Q: The target is a Cro/C1-type helix-turn-helix domain protein: MTGIEAIKQNMTLAELSRRLGITRGAVAQWKAKIPAERVLQIEKVTGIDRSILRPDLFSEEGHSA

The starting binder is a nanobody, numbered sequentially: EVQLAESGGGLVEPGGSLRLSCAASGRLGRRYGMGWGRQAPGKQRELVATISSRGSIDYVDSVKGRFTISRDNAKNTVYLQMNSLKPEDTAVYYCNANWFDSGGIPSPSWGQGTQVTVSS

Where do they meet?

A: Mainly along target residues 43–52, with Met1, Gln9, Asn10, Arg19 and Glu60 around them. All structures and binding changes here are computed, not observed. Mutated residues are always the binder's, and their contact partners the target's.

Q: Arg30 (CDR1) has no steady partner, Arg54 (CDR2) salt-bridges Glu43 and Asp49, and Asn98 (CDR3) hydrogen-bonds Asn10 and the Thr46 backbone. Does binding rise after p.Arg30Ser, p.Arg54Asp and p.Asn98Gln?

A: No, predicted binding falls, with no reliable pose. Asp54 may be repelled by arginine's former acidic partners.

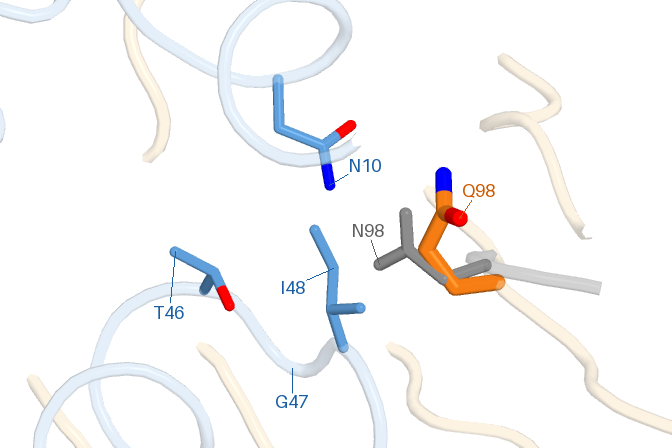
Here p.Asn98Gln is overlaid on the earlier pose near Asn10 and Thr46, with old side chains gray, new ones orange and target residues blue. Dashes in these pictures mark polar contacts in a single prediction; the text follows the consensus of the predictions, so the two can differ.

Q: Gly33 (CDR1) grazes Gly47. In CDR3, Ile105 grazes Met1, and Pro106 rests on Met1, Ala6 and target Ile52. Your verdict on p.Gly33Asp, p.Ile105Val and p.Pro106Lys?

A: A predicted hindrance, leaving the pose uncertain. Lysine's charge may suit that nonpolar patch poorly.

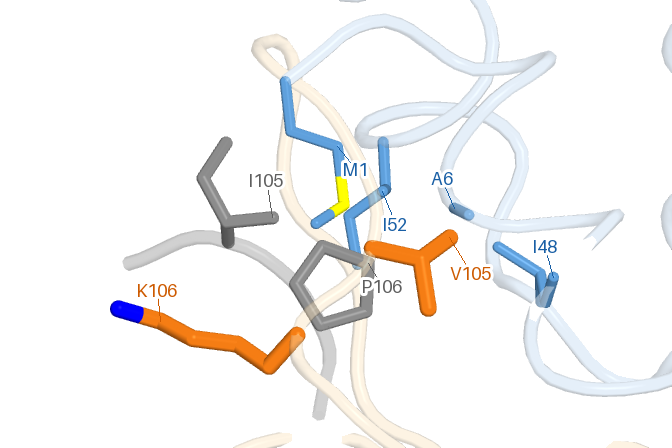
Mutations p.Pro106Lys and p.Ile105Val are overlaid near Met1 and Ala6.

Q: Arg31 (CDR1) touches Glu60, and Pro108 (CDR3) touches Gln9. Should p.Arg31Lys and p.Pro108Ser go forward, alongside p.Arg54Asp and p.Ile105Thr?

A: No; they seem to undermine modelled binding, and no dependable pose emerges. Asp54 is again suspect, though never tested alone.

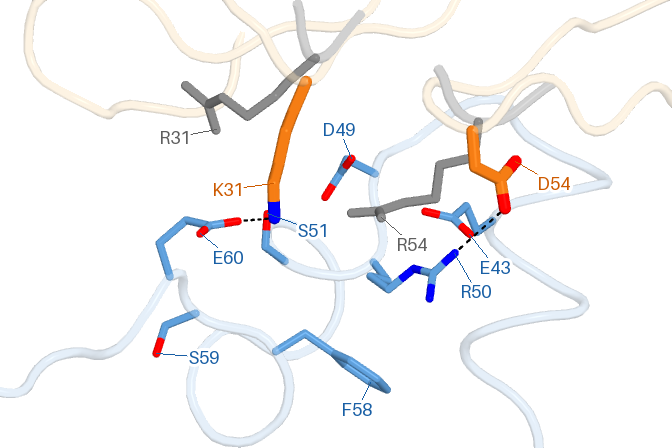
Mutations p.Arg54Asp and p.Arg31Lys appear near Glu43, Asp49 and Glu60.

Q: Phe100 (CDR3) packs against target Ile52, which Pro106 also touches. Do p.Phe100Trp, p.Pro106Ala and p.Pro108Ala disrupt association?

A: No, predicted association improves greatly, making this the current lead. Trp100 hydrogen-bonds Ser51 and covers target Ile52 and Glu60. Ala106 forms a backbone hydrogen bond with Met1, while Ala108 touches Met1 and Gln9. The larger ring, with its NH donor, probably helps, as may removing two rigid prolines.

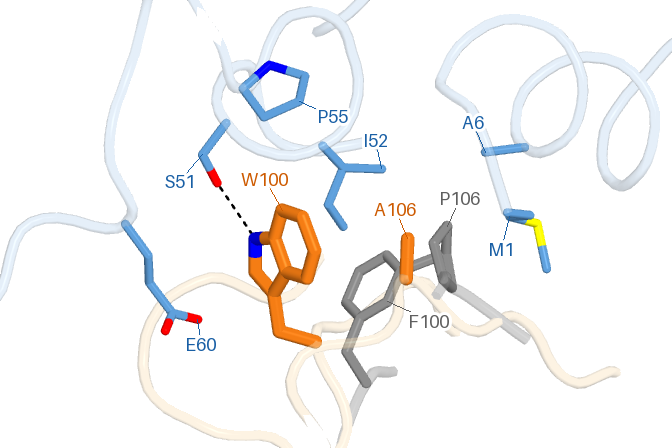
Mutations p.Phe100Trp and p.Pro106Ala appear near Met1, Ser51 and target Ile52.

Q: In CDR2, Thr50 hydrogen-bonds the Lys44 backbone, Ser52 grazes Glu43 and Gly47, and Arg54 pairs with three acids beside target Arg50. Gly103 (CDR3) lacks a partner. Is binding better with p.Thr50Ser, p.Ser52Ile, p.Arg54Glu and p.Gly103Ser?

A: Yes, better in the prediction, so this becomes the current lead. Ser50 keeps the hydrogen bond, binder Ile52 packs against Glu43 and Gly47, and Ser103 stays free. Glu54 salt-bridges target Arg50, while binder Arg31 takes over Glu43 and Asp49. This exchange of partners may outweigh Glu54's closeness to those acids.

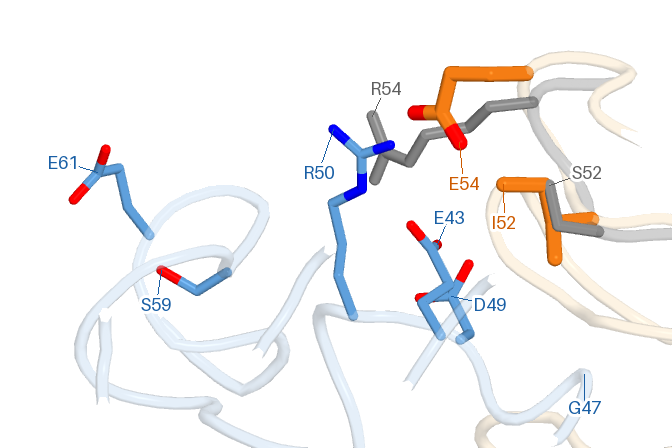
Mutations p.Arg54Glu and p.Ser52Ile appear near target Glu43, Gly47 and Arg50.

Q: Asp58 (CDR2) salt-bridges Arg19 and Lys44, Gly33 and binder Ile52 flank Gly47, and Ala108 touches Met1. Does binding rise after p.Gly33Leu, p.Ile52Arg, p.Asp58Arg and p.Ala108Leu?

A: No, predicted binding falls steeply, without a trustworthy pose. Arg58 would face two positive charges, and Leu33 may crowd the interface.

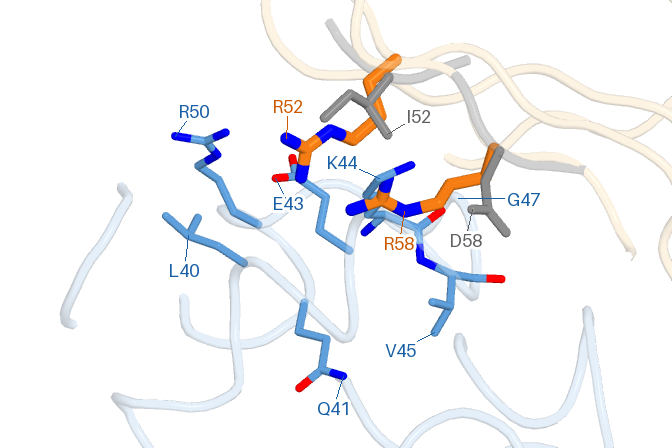
Mutations p.Asp58Arg and p.Ile52Arg are overlaid near Glu43 and Lys44.

Q: Arg31 and Glu54 hold their salt bridges, while Ser107 (CDR3) and Ala108 lie by Met1. Help or hindrance: p.Arg31His, p.Glu54Tyr, p.Ser107Ile and p.Ala108Tyr?

A: A major predicted hindrance. His31 touches only Glu60, Tyr54 hydrogen-bonds Glu43 and target Arg50, Ile107 has no steady partner, and Tyr108 contacts Ala6, Gln9 and target Ile52. These contacts apparently cannot replace the lost salt bridges, including Asp58's with Arg19.

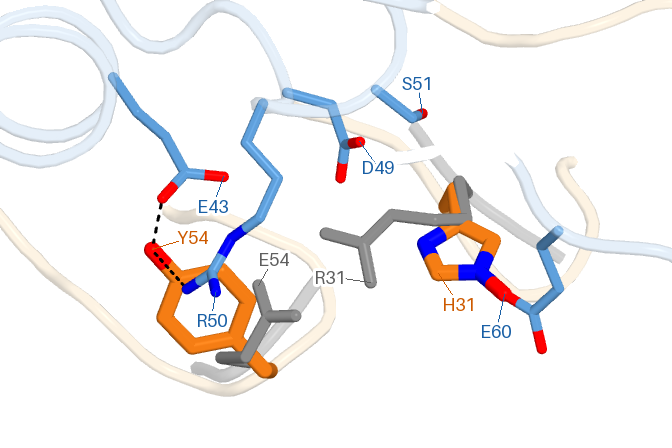
Mutations p.Arg31His and p.Glu54Tyr appear near target Glu43, Asp49 and Arg50.

Q: Asn98 now hydrogen-bonds the Gly47 and Asp49 backbones, Ser50 bonds to Lys44, and Ser53 (CDR2) joins Arg31 at Asp49. Should p.Arg31Tyr, p.Ser50Leu, p.Ser53Ala and p.Asn98Trp advance?

A: No; modelled binding suffers badly, and the pose is unresolved. Several polar links probably vanish just as bulk is added.

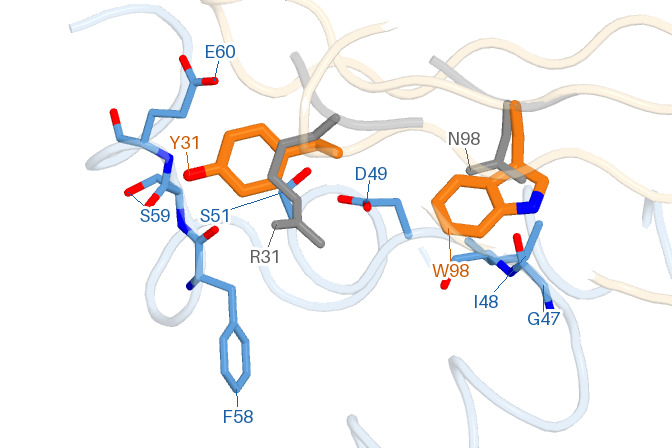
Mutations p.Arg31Tyr and p.Asn98Trp are overlaid near Gly47 and Asp49.

Q: Ser56 (CDR2) skims Lys44, Trp100 bonds to Ser51, and Ala106 touches Met1 and target Ile52. Do p.Ser56Ile, p.Trp100Phe and p.Ala106Pro disrupt association?

A: Yes, severely, by prediction. Ile56 packs against Lys44 and Pro106 keeps alanine's partners, but Phe100 cannot hydrogen-bond Ser51. That may matter, as may losing Arg31's bridge to Glu43.

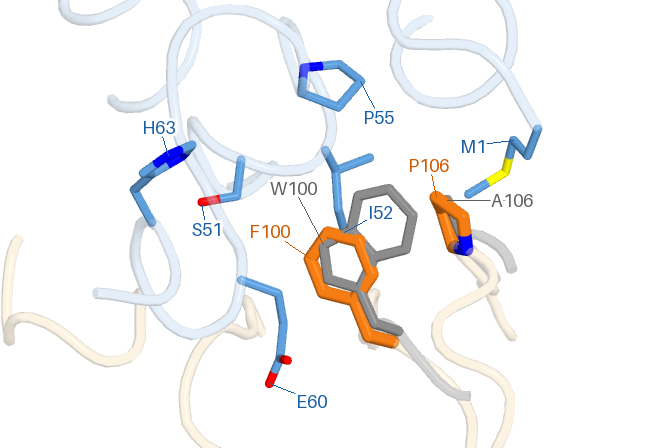
Mutations p.Trp100Phe and p.Ala106Pro appear near Met1, Ser51 and Pro55.

Q: Ser50 and Asn98 grip the target's backbone, binder Ile52 meets Glu43, and Asp101 (CDR3) is free. Is binding better with p.Ser50Met, p.Ile52Arg, p.Asn98Phe and p.Asp101Arg?

A: No, far worse as computed, with no convincing pose. Methionine and phenylalanine presumably cannot reproduce those side-chain hydrogen bonds.

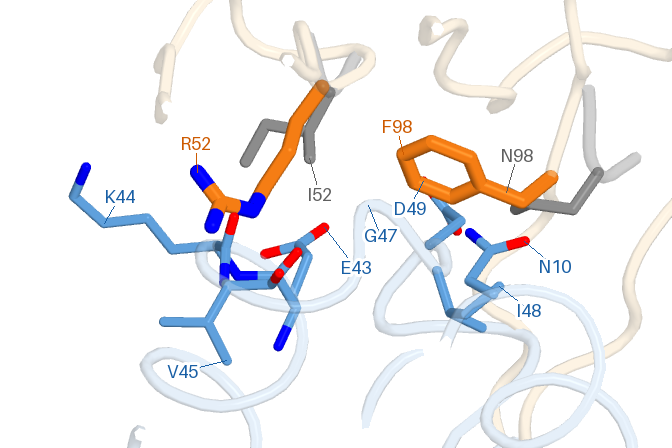
Mutations p.Asn98Phe and p.Ile52Arg are overlaid near Glu43, Gly47 and Asp49.

Q: Binder Ile52 packs against Glu43 and Gly47, Ser56 skims Lys44, and Gly104 (CDR3) has no partner. Does binding rise after p.Ile52Leu, p.Ser56Tyr and p.Gly104Ser?

A: No, predicted binding drops sharply. Without a reliable pose the cause is unclear, though tyrosine may be too large there.

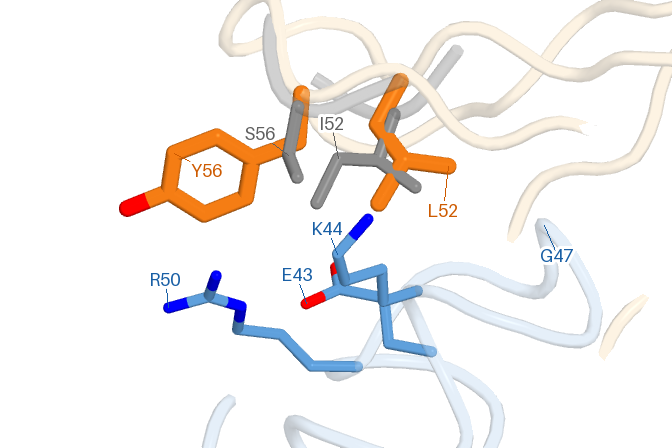
Mutations p.Ile52Leu and p.Ser56Tyr are overlaid near Glu43 and Lys44.

Q: With the same starting contacts, plus Asn98's backbone grip, what is your verdict on p.Ile52Pro, p.Ser56Thr and p.Asn98Leu?

A: A serious predicted hindrance, with uncertain placement. Leucine approximates asparagine's shape without its hydrogen bonding, and proline may distort CDR2.

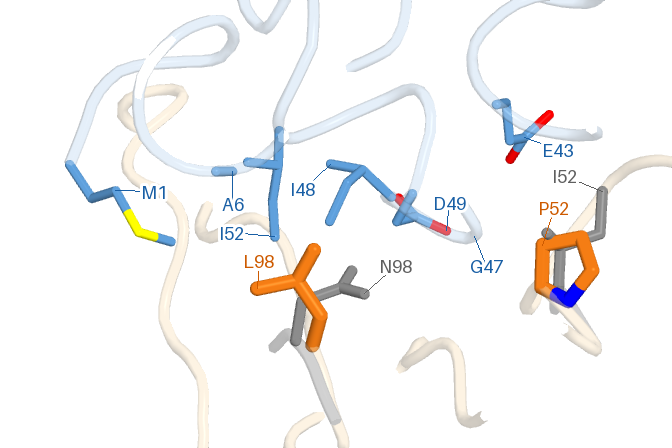
Mutations p.Asn98Leu and p.Ile52Pro are overlaid near Glu43, Gly47 and Asp49.

Q: Arg30 now salt-bridges Glu60, Glu54 pairs with target Arg50, and Trp100 bonds to Ser51. Should p.Arg30Gly, p.Glu54Asp and p.Trp100Tyr go forward?

A: No; they seem to undermine predicted binding heavily, leaving no dependable pose. Glycine forfeits a bridge, aspartate may fall short, and tyrosine positions its donor differently.

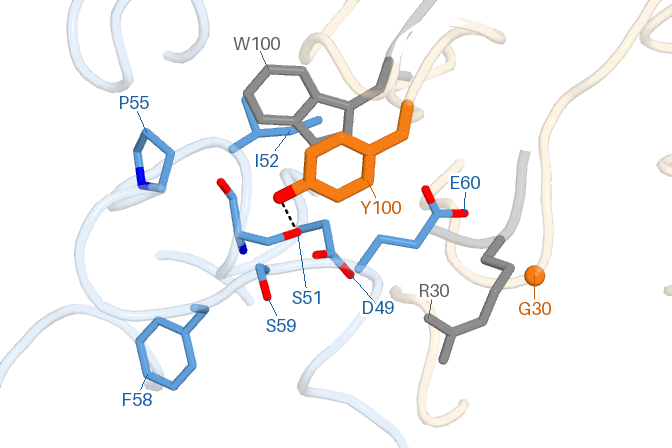
Mutations p.Trp100Tyr and p.Arg30Gly appear near Ser51 and Glu60.

Q: Gly33 grazes Gly47 and Asp49, the backbone of Ile57 (CDR2) bonds to Lys44, and Asp58 bridges Arg19 and Lys44. Do p.Gly33Thr, p.Ile57Gln and p.Asp58Met disrupt association?

A: Yes, predicted association is badly disrupted and the pose doubtful. Neutral methionine cannot sustain either bridge, a plausible contributor.

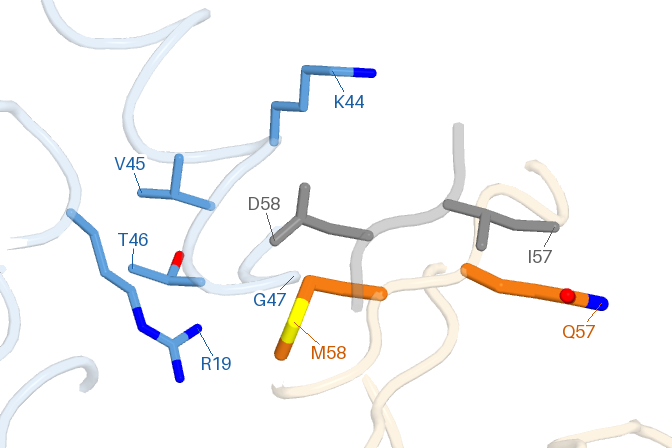
Mutations p.Asp58Met and p.Ile57Gln appear near Arg19 and Lys44.

Q: Arg31 and Gly33 adjoin Asp49, Glu54 bridges target Arg50, and Asp101 remains free. Is binding better with p.Arg31Trp, p.Gly33Gln, p.Glu54Gln and p.Asp101Leu?

A: No, much worse in the model, which finds no credible pose. Neutralizing positions 31 and 54 likely dismantles the charge pairing.

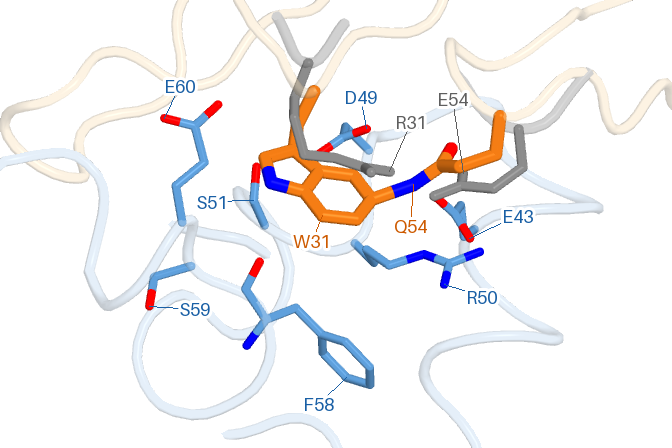
Mutations p.Arg31Trp and p.Glu54Gln are overlaid near target Glu43, Asp49 and Arg50.

Q: Ser56 and Ile57 adjoin Lys44, and Ser107 grazes Met1 and target Ile52. Does binding rise after p.Ser56Gly, p.Ile57Leu and p.Ser107Arg?

A: Yes, predicted binding rises, and this becomes the current lead. Gly56 has no steady partner, Leu57 only brushes Lys44, and Arg107 brushes Met1. The hydrogen bonds from position 57 and Ser53 disappear, so contacts don't explain the gain.

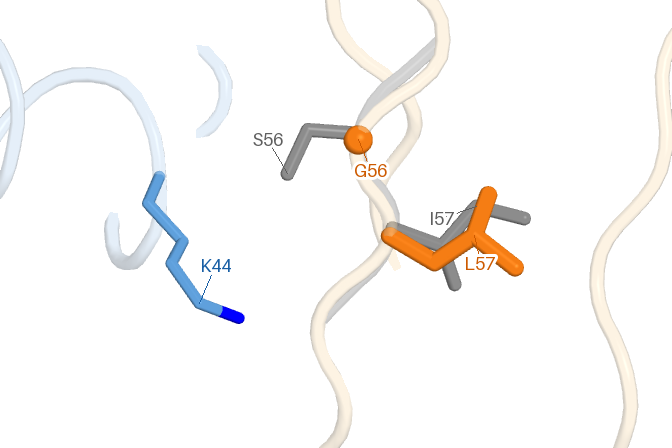
Mutations p.Ile57Leu and p.Ser56Gly appear near Lys44.

Q: Gly33 and Asn98 adjoin Gly47, and Trp100 covers target Ser51, Ile52, Pro55 and Glu60. Your verdict on p.Gly33Ser, p.Asn98Thr and p.Trp100Ser?

A: A large predicted hindrance, with no secure pose. Serine gives up tryptophan's broad surface, and threonine may miss the target's backbone.

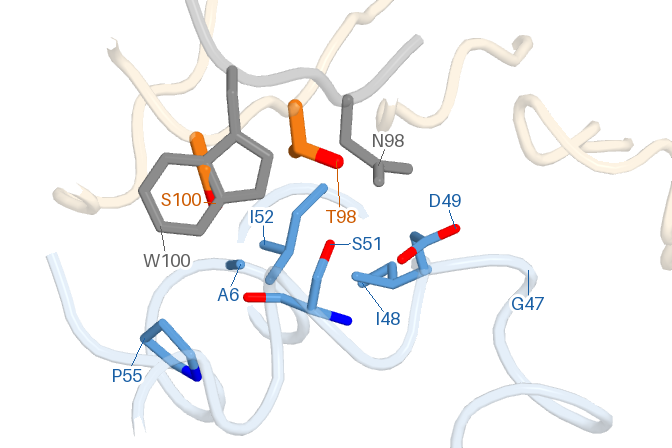
Mutations p.Trp100Ser and p.Asn98Thr appear near Gly47, Asp49 and Ser51.

Q: Arg30 touches Glu61, Trp100 bonds to Ser51, and Ala106 and Ala108 rest on Met1. Should p.Arg30Ser, p.Trp100Tyr, p.Ala106Pro and p.Ala108Ser advance?

A: No; computed binding weakens greatly, and the pose is unreliable. Losing tryptophan is again a likely factor.

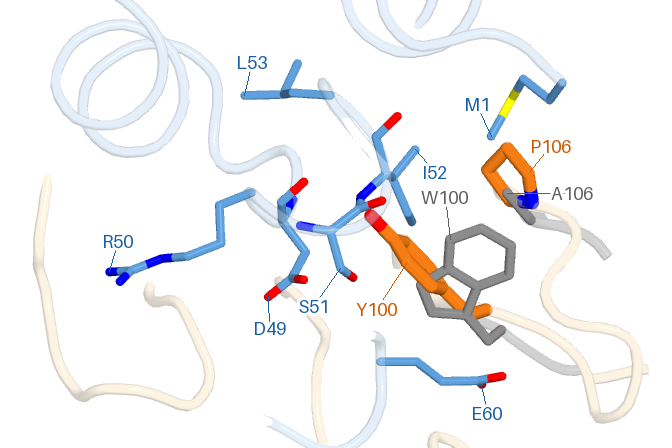
Mutations p.Trp100Tyr and p.Ala106Pro are overlaid near Met1 and Ser51.

Q: Which design is best overall?

A: The current lead, confidently posed and predicted to bind far better than the start: EVQLAESGGGLVEPGGSLRLSCAASGRLGRRYGMGWGRQAPGKQRELVASIISEGGLDYVDSVKGRFTISRDNAKNTVYLQMNSLKPEDTAVYYCNANWWDSSGIARASWGQGTQVTVSS

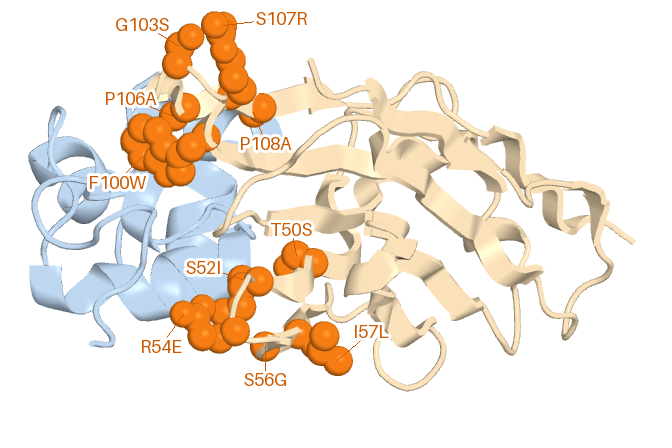
The final complex shows the target pale blue, the binder pale orange and changed side chains as orange spheres.

Q: What does this target want from a binder?

A: The predictions favor matched charges: binder Arg31 against Glu43 and Asp49, Glu54 against Arg50, and Asp58 against Arg19 and Lys44. They favor compact hydrogen-bonding side chains, Ser50 and Asn98, along the target's backbone, and isoleucine at 52 against Glu43. Trp100 supplies a broad ring and a donor for Ser51, while alanines at 106 and 108 fit against Met1.

They disfavor neutralizing those charges, enlarging Gly33 or position 56, and replacing Asn98 or Trp100. Since mutations always come in groups, each single-position preference remains an inference.